User: What is the target, and where is the site?

Expert: It is holo-[acyl-carrier-protein] synthase from Streptomyces, possibly a single domain of it. The site spans several strands and nearby helices and loops, mixing hydrophobic and charged residues. All structures and binding outcomes here are predictions from modeled target-binder complexes, not measurements.

User: The target sequence is: MSAAEALTALERAVAPLTPLTPGTPQPSGPSQPSPAAGLGVDVVDVARLRAAVVRRGDALAARLLTPVERELCWGRSARYRLLCLAGRVAAKEAVRKTLGGYGEGLGWQDVEIGRGSQGEPVPHLSERAERAFRGAGFTRLRLSISHESEVAVAIAVAD

The starting design, a 92-residue minibinder, is: DEDEDVDLEVSEDLSPEDQKFAKKIMRLIRRALPPELRPAKKRVEVVPRSAKNPGPKVILNLDGVDLGGKRYNIILVLTKDGKAVMRMEEID

This is the structural model for those sequences.
């Protein structure tokens, strides 16, 4: 399969995630979600994020970041703020992608990216994200974030 | 400098800016790769911008990746506009 054909197939197979209305519990056992891959990757365009921040300011930060993350990112220079936000957006998406169908319905507030003692990103999951994580059969989550100037990349591995 | 396990195929058709983007993306990914993915054979292709693609796309193929006791071929498509898609195909 050529690179162009693979790209086209991947773009068709991946739809943007939309928030799901919380459902009523099923009376019988639920359908099993799509298998969890245990690997997620995401890329964020800092320039597009900058434009959104200019337009929406603190409302966007409140939507995308937990209060802890806002304290880590938003009290800094504008440049630091954008990279901190971009890295966390990429990381949250990467974490959600490790879960496959188990991650459907998780939002920005369900994954919080803290800072470890050596400055490394440390993921913390909400109660419902924890349930999804364990439901997928995972016990350990690792996260790496890399960025340069106008691009942020995150890779998450669950096993 | 040169990674022993990477066969980077960068099209000479690409503008210098798109080549720089592709190399930047690969550097960022290589730095972030967990140990489980480092042994996989890596092939990288860059699709230049066109009427259908507003910016270059980096396609990373990771062949023979062991995750969770299963083996996969993984295709990652990364674009400058912030889209990242992944497909994993289990192989026996």

What does K57V/M88L do to this binder?

Expert: By the score, it is inferior to the reference, meaning the best design so far, here the start. One strand loses a positive charge and another trades methionine for branched leucine. Neither design has a reliable placement on the target, so contacts cannot explain the result.

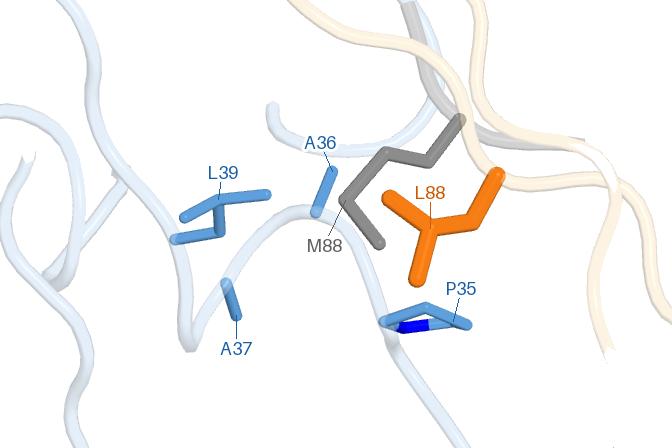
M88L near target P35, A36, A37 and L39, with the old side chain gray, the new one orange and target residues blue. Dashes in these pictures mark polar contacts in a single prediction; the text goes by what most predictions agree on, which may be fewer bonds.

User: What about K57Y/A84Q?

Expert: It ties with the start, which remains the reference. These strand positions gain an aromatic ring and an amide, and the binder's placement stays uncertain.

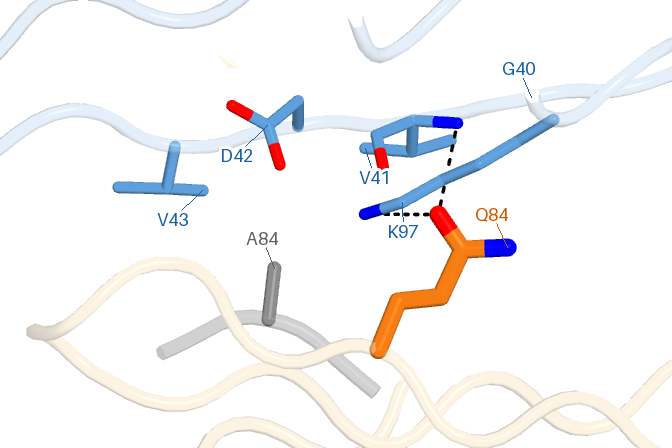
A84Q beside target G40, V41, D42, V43 and K97.

User: And R31I alone?

Expert: The design is inferior by the score. A hydrophobic side chain replaces a charged one on the first helix, with no dependable contacts to interpret.

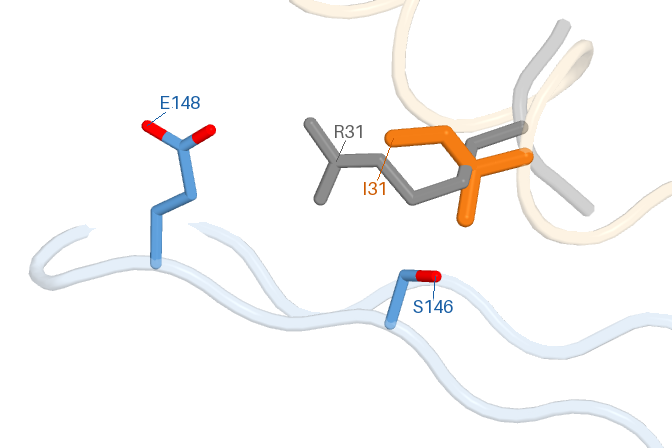
R31I with target S146 and E148.

User: How does L28T/L33I/A84L fare?

Expert: It scores as inferior. The first helix gains a polar residue, the following loop a differently branched one and the fifth strand a larger one, but no clear binding mode emerges.

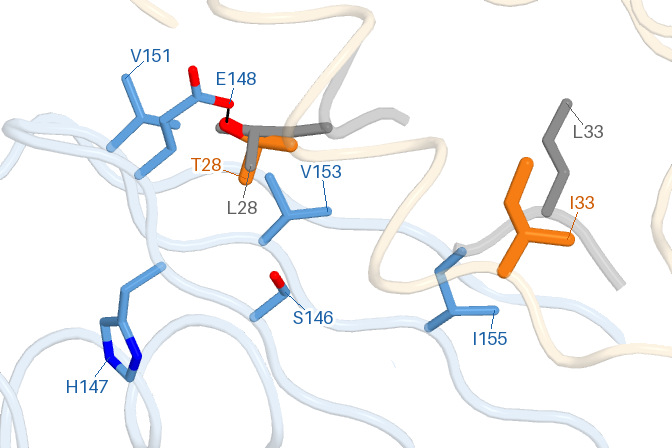
L28T/L33I near target S146, H147, E148, V151, V153 and I155.

User: What happens with L78N?

Expert: This is also inferior. Asparagine removes hydrophobic surface from the fourth strand, though the modeled complex is too uncertain to show whether that is the cause.

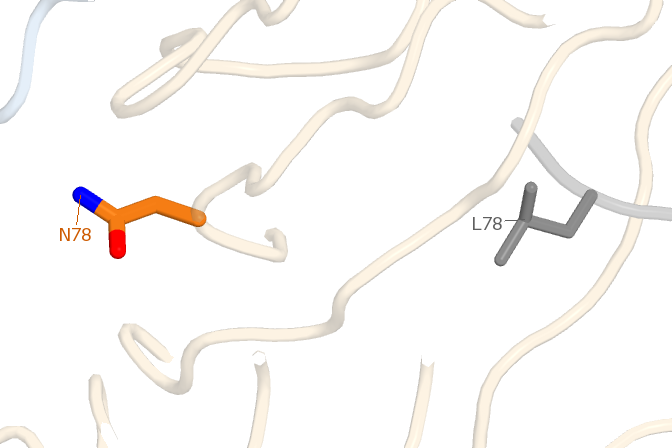
L78N, with the old binder overlaid on the new pose and no target residue near enough to draw.

User: And R31Q/V77Y?

Expert: The score rates it inferior to the start. The first helix loses a charge and the fourth strand gains a ring, without a trustworthy interface to say why it falls behind.

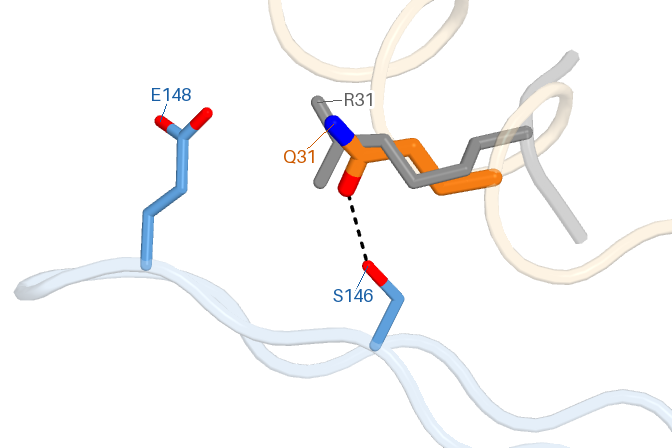
R31Q beside target S146 and E148.

User: What does E36G do?

Expert: It gives an inferior design. Glycine removes an acidic side chain and may loosen the second helix, but its contacts are unresolved.

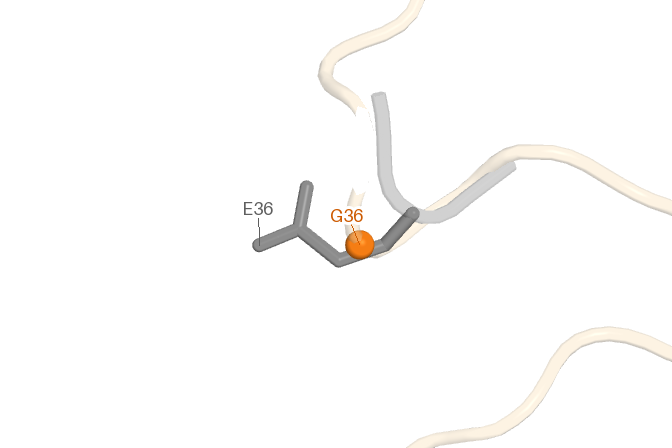
E36G, with the old binder overlaid on the new pose and no target residue within drawing range.

User: How about V85A/M88I?

Expert: The pair is inferior by the score, so the start stays. Both mutations reshape hydrophobic side chains on the fifth strand, and where the binder sits remains unclear.

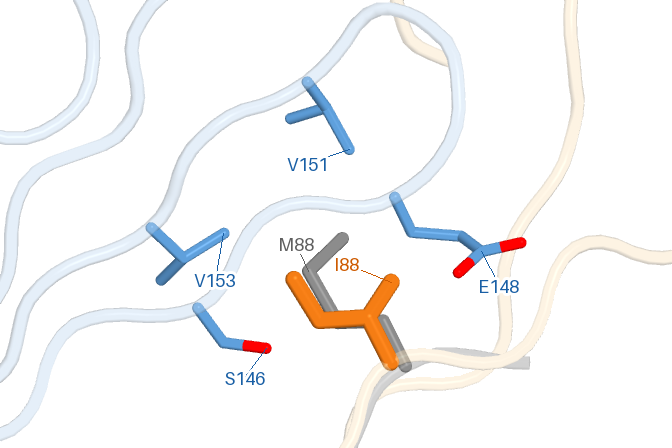
M88I near target S146, E148, V151 and V153, with the old binder overlaid on the new pose.

User: And L37M/M86Q?

Expert: It is far superior by the score and becomes the reference. The binder now has a well-defined predicted placement. Its M37, on the second helix, rests against target L39. Its Q86, on the fifth strand, hydrogen-bonds to the backbone of target L39 and V41 and contacts L39, G40 and K97. Glutamine's amide can pair with exposed backbone groups as methionine cannot, which plausibly anchors the binder, though neither mutation is tested alone.

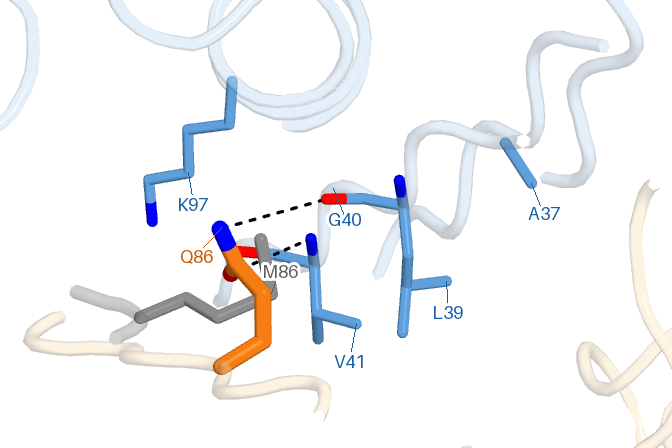
M86Q with target A37, L39, G40, V41 and K97.

User: What does L28A/A51P do from there?

Expert: It is inferior by the score. Binder L28, on the first helix, covers target S146, H147, E148, V151 and V153. Alanine packs only against V153, with a hydrogen bond from its backbone to S146. Binder loop position 51 has no lasting target contact either way. Lost packing is the likely cost, although proline could also affect the fold.

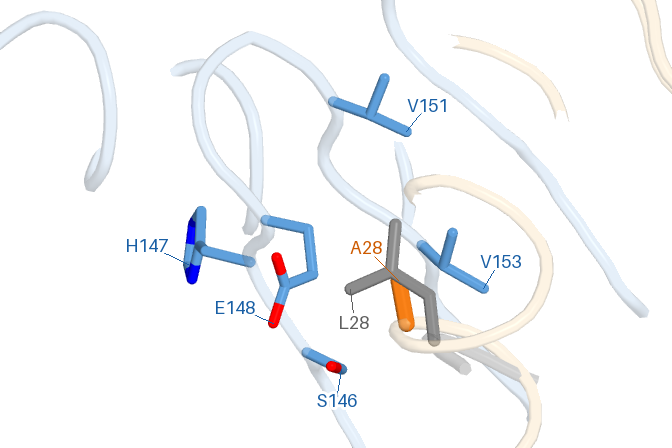
L28A facing target S146, H147, E148, V151 and V153.

User: And M37W/Y72F/L78M?

Expert: That combination scores as inferior. Binder W37 keeps target L39 and adds V157. On the fourth strand, F72 settles against target A37, which tyrosine only grazes, and M78 keeps leucine's contact with target V43. Binder K24 loses target E148, but the contacts offer no clear explanation overall.

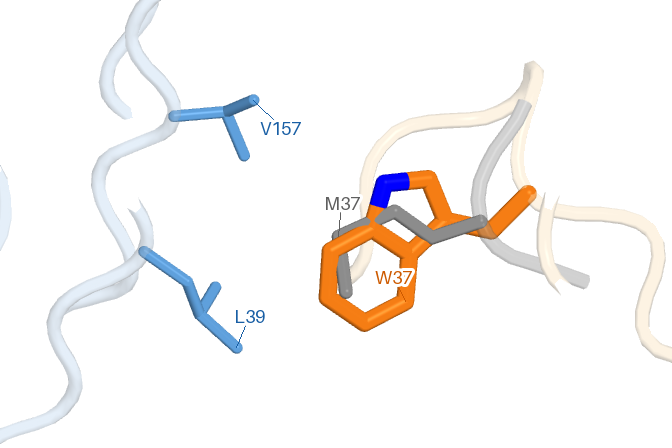
M37W near target L39 and V157.

User: What about K24I?

Expert: It is superior by the score and is carried forward. On the first helix, lysine lies against target E148 and V151, whereas isoleucine touches just V151. A branched hydrocarbon probably suits that valine better than a flexible, charged chain. Elsewhere, binder I25 meets target V43 and binder M88 meets target A37. The gain comes despite binder Q86 losing its hydrogen bond to target L39, and binder E36 approaching the similarly negative target D159.

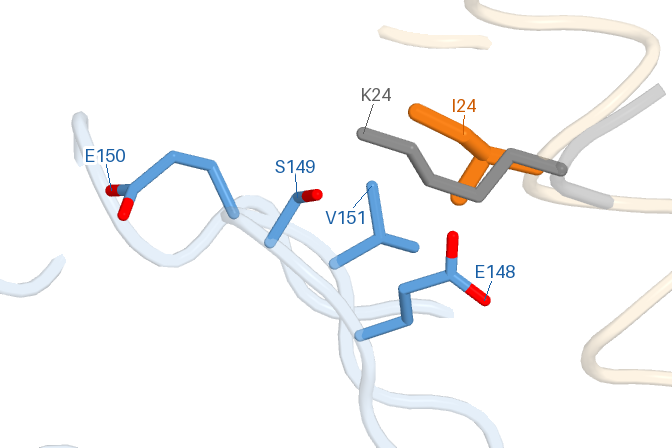
K24I beside target E148, S149, E150 and V151.

User: How does L28A/M88L compare?

Expert: By the score it is far inferior. Binder A28 again keeps only target V153 from leucine's broad patch, while binder L88 retains target A37 and L39 but loses G38. Binder A84 also loses target V41, and gains elsewhere, including Q86's restored hydrogen bond, do not compensate. Position 28 seems to need bulk, although L28A is never tested alone.

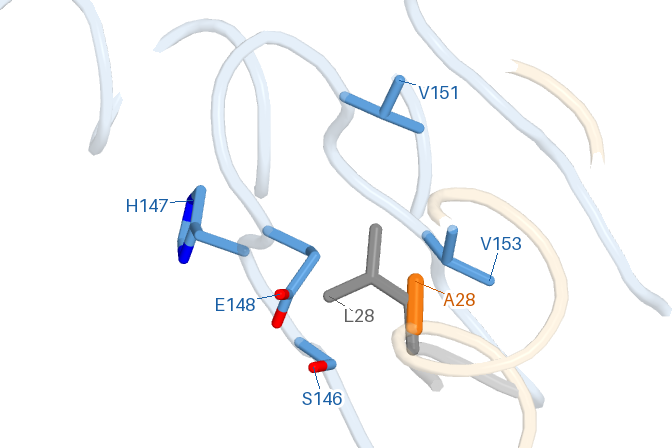
L28A with target S146, H147, E148, V151 and V153.

User: And A32H/K83W/A84W?

Expert: This design is far inferior, and its placement is no longer reliable. In the reference, A32 on the first helix sits against target I155, and its backbone hydrogen-bonds to S144. On the fifth strand, A84 sits against target V41 and D42, with its backbone bonded to K97, while K83 only brushes target R12. Large rings probably do not fit where the alanines approach so closely, but no single mutation can be blamed.

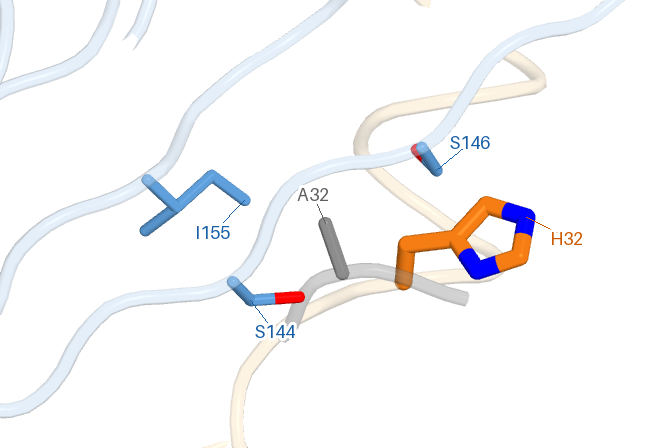
A32H near target S144, S146 and I155.

User: What comes of P39R/K70R/V85A?

Expert: The result is superior by the score, and all three mutations enter the reference. Binder position 39, on the second helix, has no lasting target contact before or after. R70, on the fourth strand, touches target A36 as lysine does. On the fifth strand, A85 grazes target V14 and V41, where valine grazes V41 and K97. These small differences do not explain the gain. Removing a helical proline might help the binder's own fold.

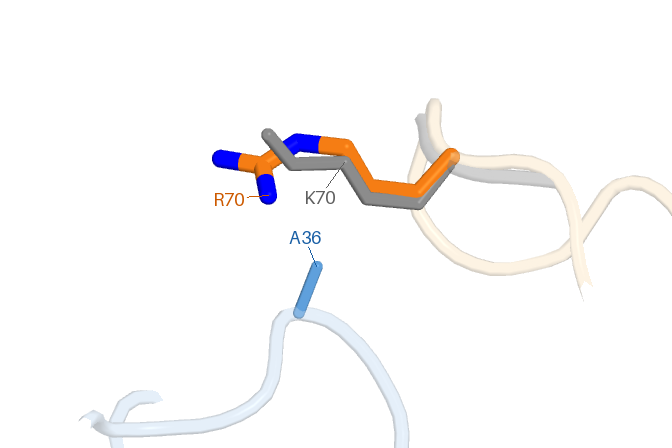
K70R beside target A36, with the old binder overlaid on the new pose.

User: And L76I?

Expert: It scores about level and is not kept. On the fourth strand, isoleucine presses against target L39 and V41, which leucine only skims. Losses elsewhere may offset this, including the hydrogen bond from binder L28's backbone to target S146.

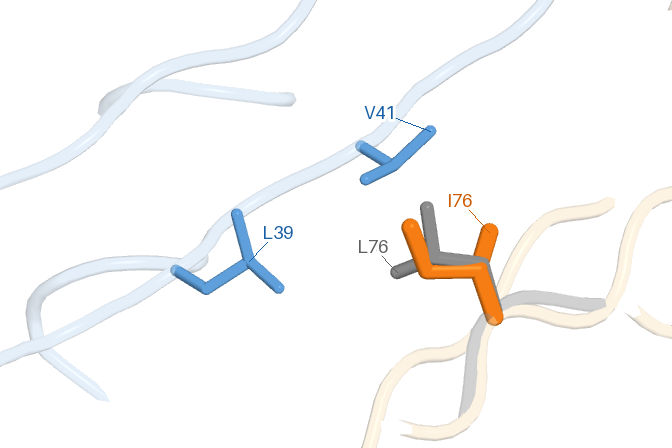
L76I with target L39 and V41.

User: What about L28V/L33M/E45V?

Expert: The score is essentially unchanged, so the reference stays. Binder V28 keeps most of leucine's patch but loses target V151 and the hydrogen bond to S146. Loop residue M33 has a looser contact with target I155, and V45, on the second strand, gives up target A3. Binder I25 and I29 gain contacts with target V43 and I155, respectively, and binder R31 hydrogen-bonds to target S146, perhaps balancing the losses.

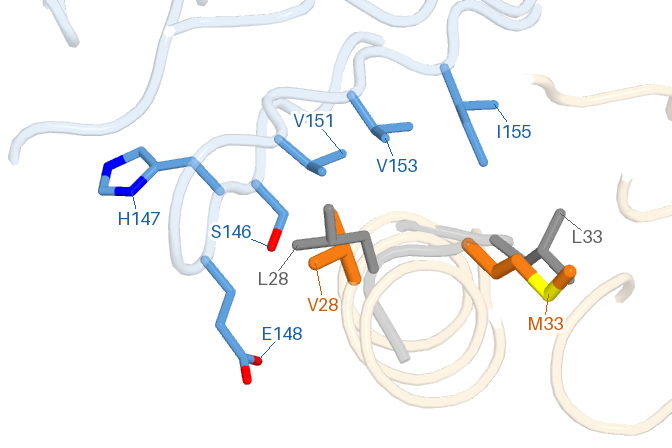
L28V/L33M near target S146, H147, E148, V151, V153 and I155.

User: Which design is best overall?

Expert: The one carrying K24I/L37M/P39R/K70R/V85A/M86Q, which is far superior to the start by the score and has a confidently predicted interface. Its sequence is: DEDEDVDLEVSEDLSPEDQKFAKIIMRLIRRALPPEMRRAKKRVEVVPRSAKNPGPKVILNLDGVDLGGRRYNIILVLTKDGKAAQRMEEID

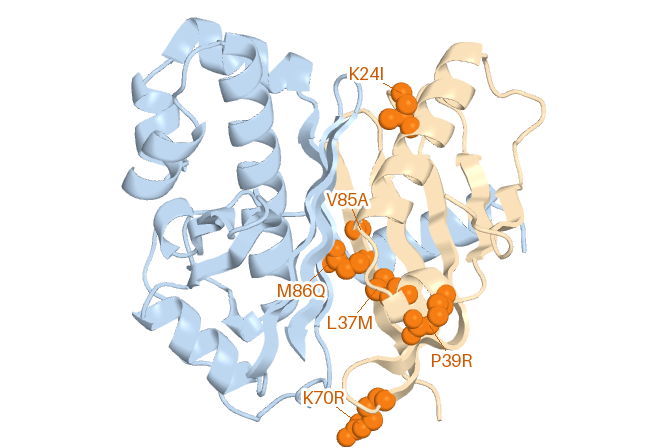
The whole final complex, with the target pale blue, the binder pale orange and side chains that differ from the start as orange spheres.

User: What does this target want from a binder?

Expert: The predictions favor hydrophobic cover for the target's strands. Binder I24 and L28 lie over target V151, binder L28 and L78 over target V153, and binder M37, I74 and M88 around target L39. Binder V47, I59, I75 and V77 add cover for the target's helical L7 and L10.

They also favor polar partners beside that packing: an amide at binder 86 for the backbone of target V41, arginines at binder 27 and 31 for salt bridges with target E148, and glutamate at binder 36 for target R142.

On the evidence of combined mutations, they disfavor shrinking binder 28 to alanine, although valine appears tolerated, and placing bulky rings at binder 32 and 84, where small side chains seem to let the backbone hydrogen-bond to the target.